The target is a transcription regulator AsnC/Lrp ligand binding domain-containing protein from Bacillales.

Target sequence: MYNLQAMDESGTIEGYTVKINRAKAGYKLLAFVLVVIDRTEQIPAFRAFVSDCAEVLECHHLAGEYDYLLKVLVEDTGELEKFLSHTLKSVPGVIRSNTMISLSSLKEKWNR

Starting nanobody, numbered sequentially along the chain: QVQLQESGGGLVQPGGSLRLSCAASGRTFNIGSMSWFRQAPGKEREFVAVAFKVRGRKFYADSVQGRFTVSRDDAKNTVYLQMNSLKPEDTAVYYCAIRQLLPGDSAEDYWGQGTQVTVSA

The predicted pose of the binder on its target:
Amino acid sequence: MYNLQAMDESGTIEGYTVKINRAKAGYKLLAFVLVVIDRTEQIPAFRAFVSDCAEVLECHHLAGEYDYLLKVLVEDTGELEKFLSHTLKSVPGVIRSNTMISLSSLKEKWNR
Amino acid sequence: QVQLQESGGGLVQPGGSLRLSCAASGRTFNIGSMSWFRQAPGKEREFVAVAFKVRGRKFYADSVQGRFTVSRDDAKNTVYLQMNSLKPEDTAVYYCAIRQLLPGDSAEDYWGQGTQVTVSA
């Protein structure tokens, strides 16, 4: 059993949250978007975008062909299309993306 | 063809303000974002601010957050950068850029020639 007070005081605990049923909250579409950024100088613009973008739940810097993986949560396919075609495409330096829609989430665990 | 013309640069004292403008002319349509970048002597060009068309979203580099405000006037295809509380480290050539969305998954980027901003200590 963890000692929550000791872990909080040491900084081992970084925060507190609740797990929300996404469908009941109206966000029925989860997608994963791979992104390629053209030039290193454009990375700060991309990072500023993801930091303030409510649709993006996670952003991971990758090794390999793609530079970033975004976890995107939106209401429906119309909102996903707007995100991809207008919002993400407008980010300076985004030259390619690949989208995978999650059909269901069988396991999500934040901590081991 | 799209051409960008920056204006409003100059010499200013620390703590002062300047307002940069950049007008896009030529064959423009569906300008998805309008941005400012800057390059100080001997340094890499760095992001400053961007204004999106969609929902009027705006994003800033950490170094200018709270001091600079980007805005756009889509009727004039013009982006502005209001720079307040200027510091010597803001001295740079400021470049305007636009990202024009094309059909499909394509976009085109256009850059201006730059305008000098000098903040004297």

All structures and changes in binding here are predictions, not measurements.

The S33L/L102W variant is thought to leave the nanobody far less able to bind the target. In the starting design, Ser33 in CDR1 packs against target Ser90 and hydrogen-bonds to its backbone, while the backbone of Leu102 in CDR3 bonds to target Lys89. The variant finds no reliable pose. Either larger side chain could be crowding the interface.

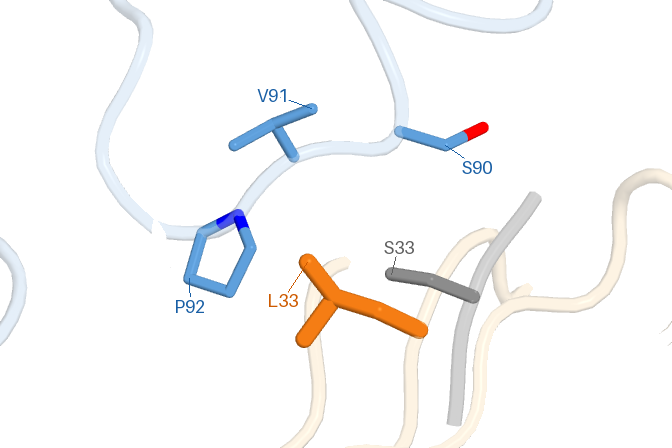
S33L beside target Ser90, Val91 and Pro92, with the old side chain gray, the new one orange and target residues blue. Here and below, any dashes link polar atoms that lie close in one sampled model; the description keeps to bonds found in a majority of the models.

Introduce F52Y/R99S and what you get is a steep decline in predicted binding. Phe52 in CDR2 lies against target Phe49, Thr87, Ser90 and Val91, and Arg99 in CDR3 hydrogen-bonds to the backbone of target Lys89 and Val94. The variant alters both sites and cannot be placed with confidence, so the blame cannot be divided.

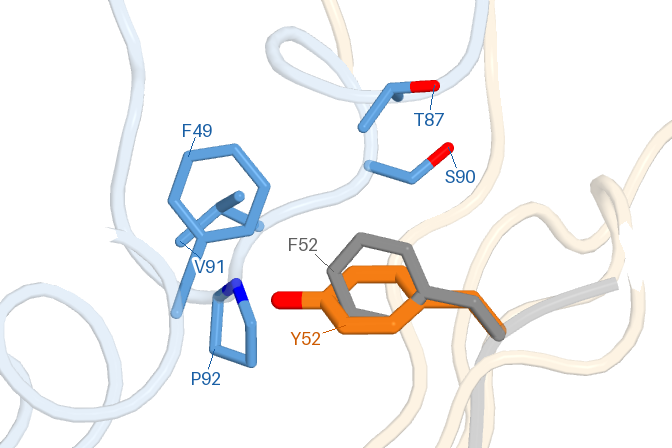
F52Y with target Phe49, Thr87 and Ser90 to Pro92.

For the S35Y variant, binding probably deteriorates sharply. Ser35 in CDR1 only grazes target Pro92, whereas tyrosine packs against it. Aromatic rings often pair well with proline, but this one may be too big for the space.

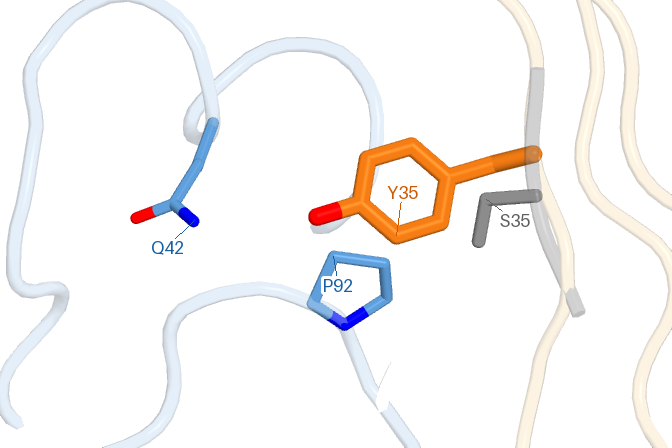
S35Y with target Gln42 and Pro92.

The nanobody with S33G/F52Y is predicted to fall far short of the current lead, still the starting design. Glycine removes the hydroxyl that bonds to target Ser90, tyrosine adds one near the target's nonpolar Phe49 and Val91, and no dependable pose emerges. Burying that new hydroxyl could be costly, although F52Y is not tested alone.

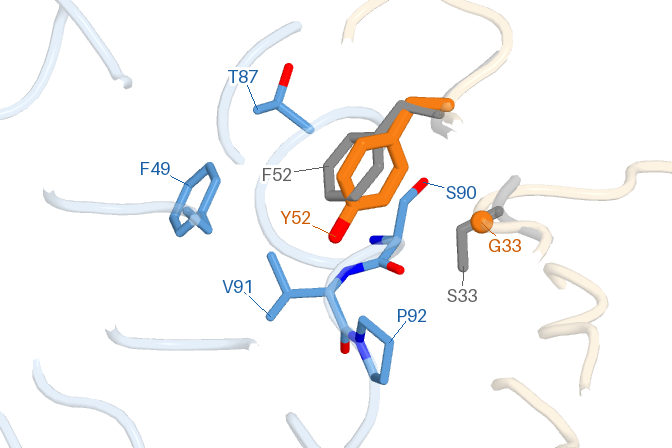
F52Y and S33G, laid onto the earlier design's pose, with target Phe49, Thr87 and Ser90 to Pro92.

In this model, F52I/K53E appears to leave the nanobody better at binding, and it becomes the current lead. Both positions are in CDR2. Ile52 keeps only the packing on target Ser90, and Glu53 brushes target His86, where Lys53 had no steady partner. Contacts alone do not explain the gain, though a negative charge may suit the neighborhood of target His86 and Lys82.

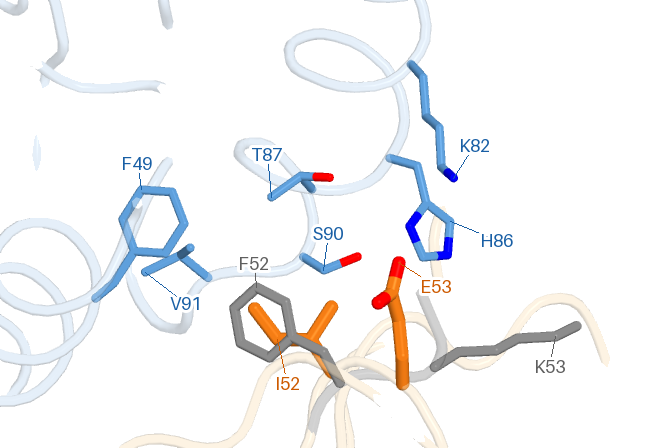
F52I and K53E with target Phe49, Lys82, His86, Thr87, Ser90 and Val91.

The I52F/E53S variant is expected to be less able to bind. Phe52 regains its broad packing, including target Phe49 and Val91, while Ser53 loses touch with target His86. That the restored ring is not enough suggests Glu53 contributes, so the lead keeps Ile52 and Glu53.

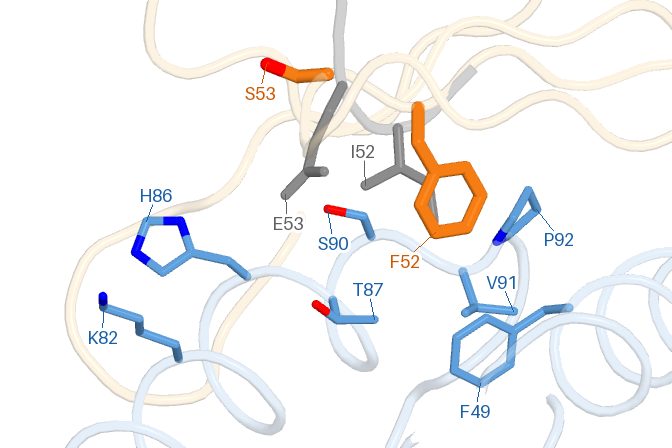
I52F and E53S with target Phe49, Lys82, His86, Thr87 and Ser90 to Pro92.

Introduce R99S alone and computed binding drops steeply. Arginine's long side chain packs on target Ser90 and donates hydrogen bonds to the backbone of target Lys89 and Val94, while serine scarcely reaches Ser90. Nanobody Asp109 gains a hydrogen bond to target Gln42 but also nears the like-charged target Asp38. Arg99 looks like an anchor, and its loss could be enough to explain the F52Y/R99S result.

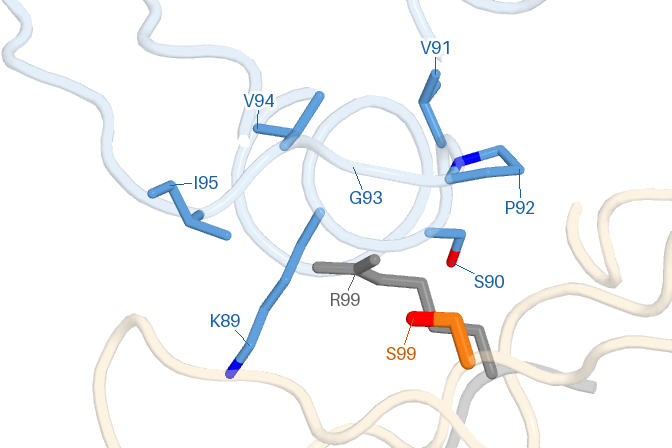
R99S with target Lys89 through Ile95.

For I52L/F59R, binding probably deteriorates a great deal. Leu52 adds packing on target Phe49, but nanobody Ser33 stops packing on target Ser90. In CDR2, Phe59 covers target Ala48, Phe49 and Asp52; arginine still packs on the first two and bonds to the backbone of Ala48 and Asp52. Those bonds may not repay the cost of setting a charge on a partly nonpolar surface, though Leu52 could also be responsible.

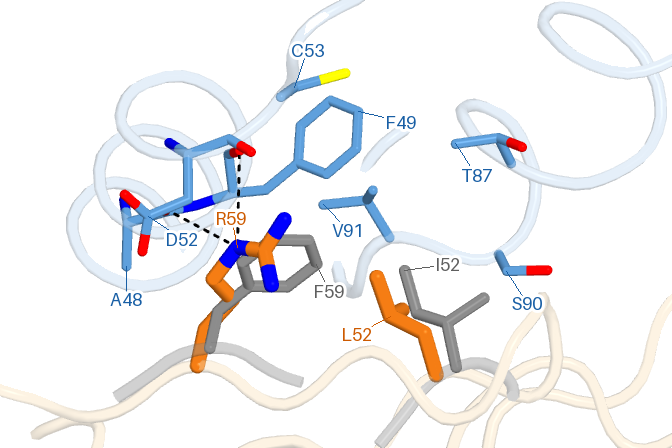
F59R and I52L with target Ala48, Phe49, Asp52, Cys53, Thr87, Ser90 and Val91.

The nanobody with S33T/L101T is predicted to underperform the current lead by a wide margin. Threonine keeps a hydroxyl at position 33 but adds a branch beside target Ser90. In CDR3, it shortens the side chain with which Leu101 rests on target Lys89. The model settles on no convincing complex, and either substitution could be the cause.

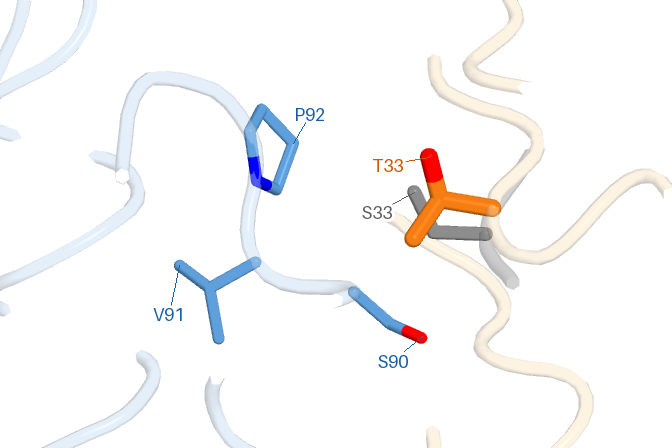
S33T with target Ser90, Val91 and Pro92.

In this model, V50E/L101H appears to leave the nanobody much worse at binding. Val50 in CDR2 packs on target Pro92, and Leu101 on target Lys89, whose long hydrocarbon stem suits a nonpolar partner. Both become polar, plausibly a poor match for these surfaces, and the pose is again uncertain.

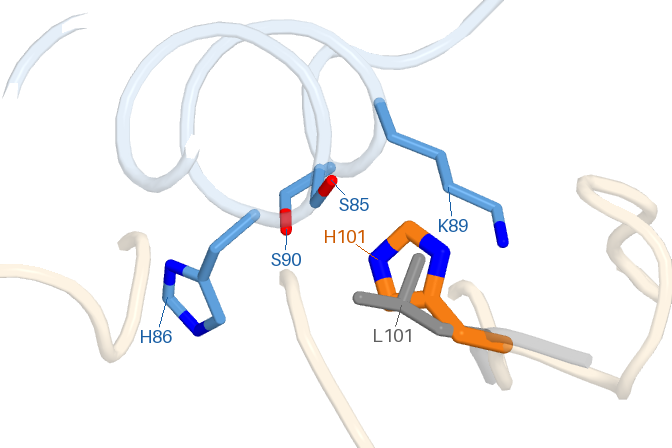
L101H, laid onto the earlier design's pose, with target Ser85, His86, Lys89 and Ser90.

The D105I variant is thought to be less able to bind. Asp105 in CDR3 lightly touches target Lys89 and Ile95, and isoleucine keeps only the faint contact with Lys89. Removing a negative charge near that lysine may weaken their attraction or disturb the nanobody's loop.

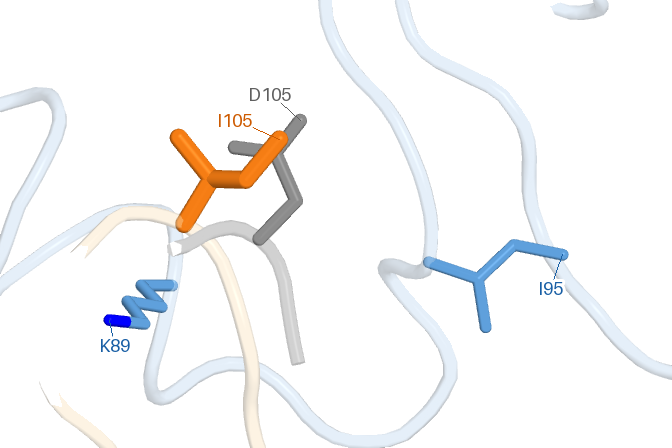
D105I with target Lys89 and Ile95.

Introduce G32V and what you get is an improvement in predicted binding, making this the current lead. Gly32 in CDR1 offers target Ser90 a backbone hydrogen bond, which valine trades for side-chain packing. Nanobody Ser33 and Ile52 shift their packing from Ser90 to target Pro92 and Phe49, respectively, and framework Phe37 meets target Glu41. The better nonpolar fit seems to outweigh a lost salt bridge between nanobody Arg57 and target Glu55.

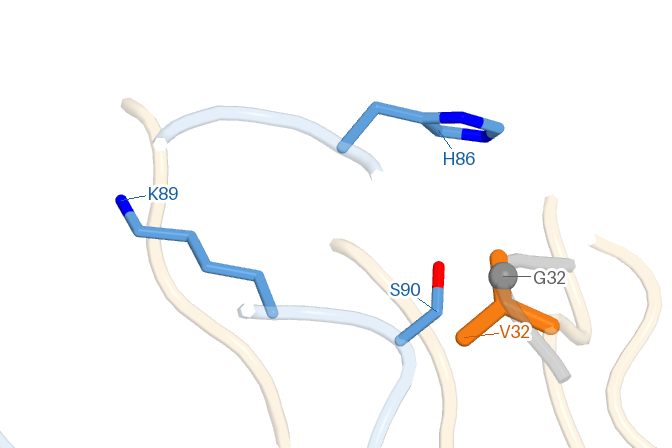
G32V with target His86, Lys89 and Ser90.

For E53Q/R55K, binding probably weakens. Gln53 gives up the light contact with target His86, and Lys55 in CDR2 fails to keep arginine's salt bridge to target Glu55. Nanobody Val54 and Arg99 also lose some packing. These substitutions look conservative, but glutamate's charge, arginine's reach or both may matter.

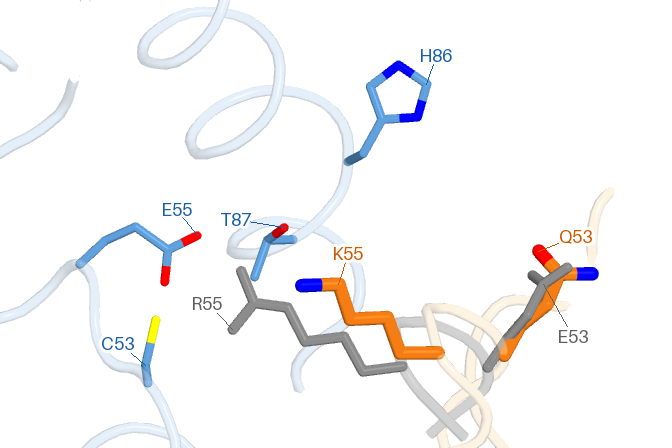
R55K and E53Q with target Cys53, Glu55, His86 and Thr87.

The nanobody with F59L/D109S is expected to trail the current lead. Leu59 touches the same target residues as phenylalanine, with a smaller surface. In CDR3, Ser109 escapes aspartate's repulsion from target Asp38 but forfeits its hydrogen bond to the backbone of target Gly93. Packing on target Phe49, Val91 and Pro92 also thins elsewhere, and new contacts with target His86 and Glu41 apparently do not compensate.

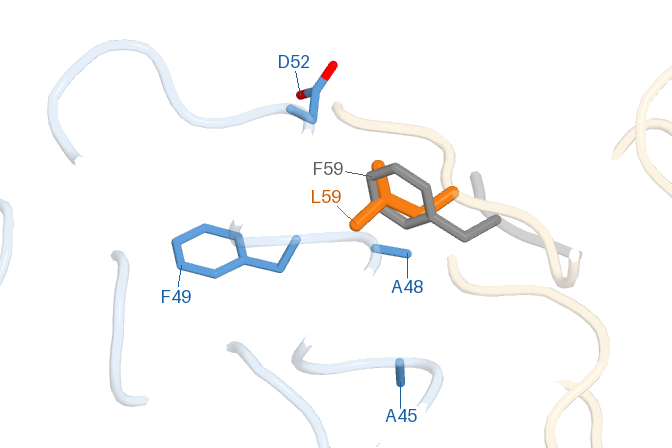
F59L with target Ala45, Ala48, Phe49 and Asp52.

In this model, V50L appears to leave the nanobody far worse at binding. Leucine packs on target Pro92 just as valine does, but nanobody Ser33 slips from Pro92 back to target Ser90, and nanobody Phe37 leaves target Glu41. The longer side chain may push the partners out of their preferred fit.

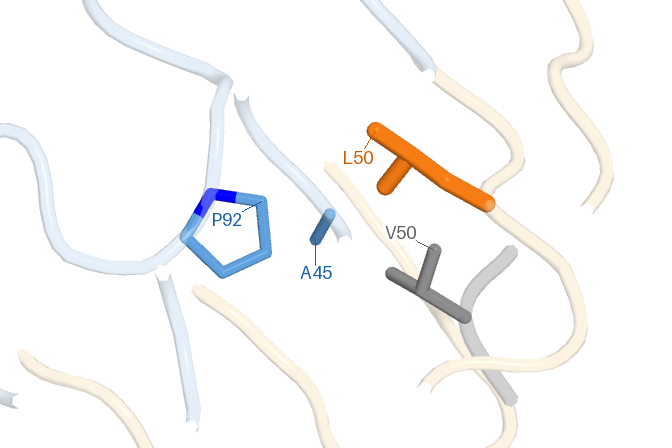
V50L with target Ala45 and Pro92.

The S33A/I52F variant is thought to be better able to bind, and it becomes the current lead. Ala33 gives up the hydrogen bond to target Ser90 but still packs on Pro92. Phe52 extends isoleucine's contact with target Phe49 to Val91 and Pro92, and nanobody Arg99 also reaches Pro92, although Val50 loses it. The ring now has Val32, Ala33 and Glu53 around it, which may explain why it fares differently than in I52F/E53S.

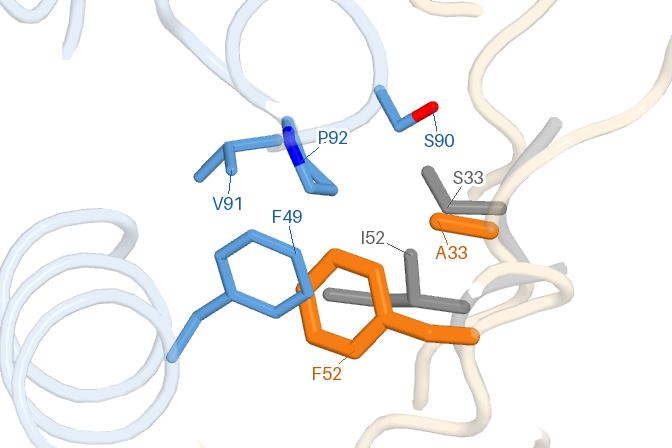
I52F and S33A with target Phe49 and Ser90 to Pro92.

This variant is the best overall. It differs from the start by G32V/S33A/K53E, has a confidently modelled interface and is predicted to bind far better.

Final sequence: QVQLQESGGGLVQPGGSLRLSCAASGRTFNIVAMSWFRQAPGKEREFVAVAFEVRGRKFYADSVQGRFTVSRDDAKNTVYLQMNSLKPEDTAVYYCAIRQLLPGDSAEDYWGQGTQVTVSA

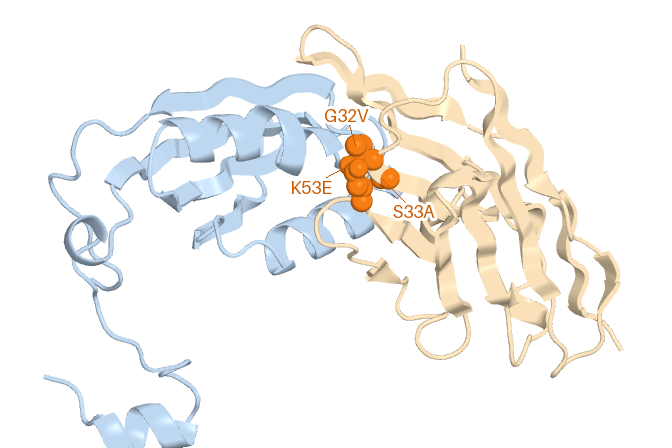
The final complex, with the target pale blue, the nanobody pale orange and side chains that differ from the start as orange spheres.

The predictions favor a nanobody that closely fits the target's stretch from Lys89 to Val94. Position 99 needs arginine to bond to the backbone there, supported by valine at 32 against target Ser90 and a small residue at 33 against target Pro92. Nanobody Leu101 and Asp105 flank target Lys89. Phenylalanines at 52 and 59 cover the nonpolar patch around target Phe49, and framework Phe47 rests on target Pro44 and Ala45. Around this core, the favored design pairs nanobody Glu53 with target His86, and nanobody Arg45, Arg55 and Arg57 with target Glu41, Glu55 and Asp52, respectively.

The clearest things to avoid are shortening Arg99, adding bulk at 35 or 50, and replacing Asp105 with a nonpolar residue. Larger residues at 33 and polar ones at 50, 52, 59 or 101 also fare poorly in the predictions, though that evidence comes only from paired substitutions.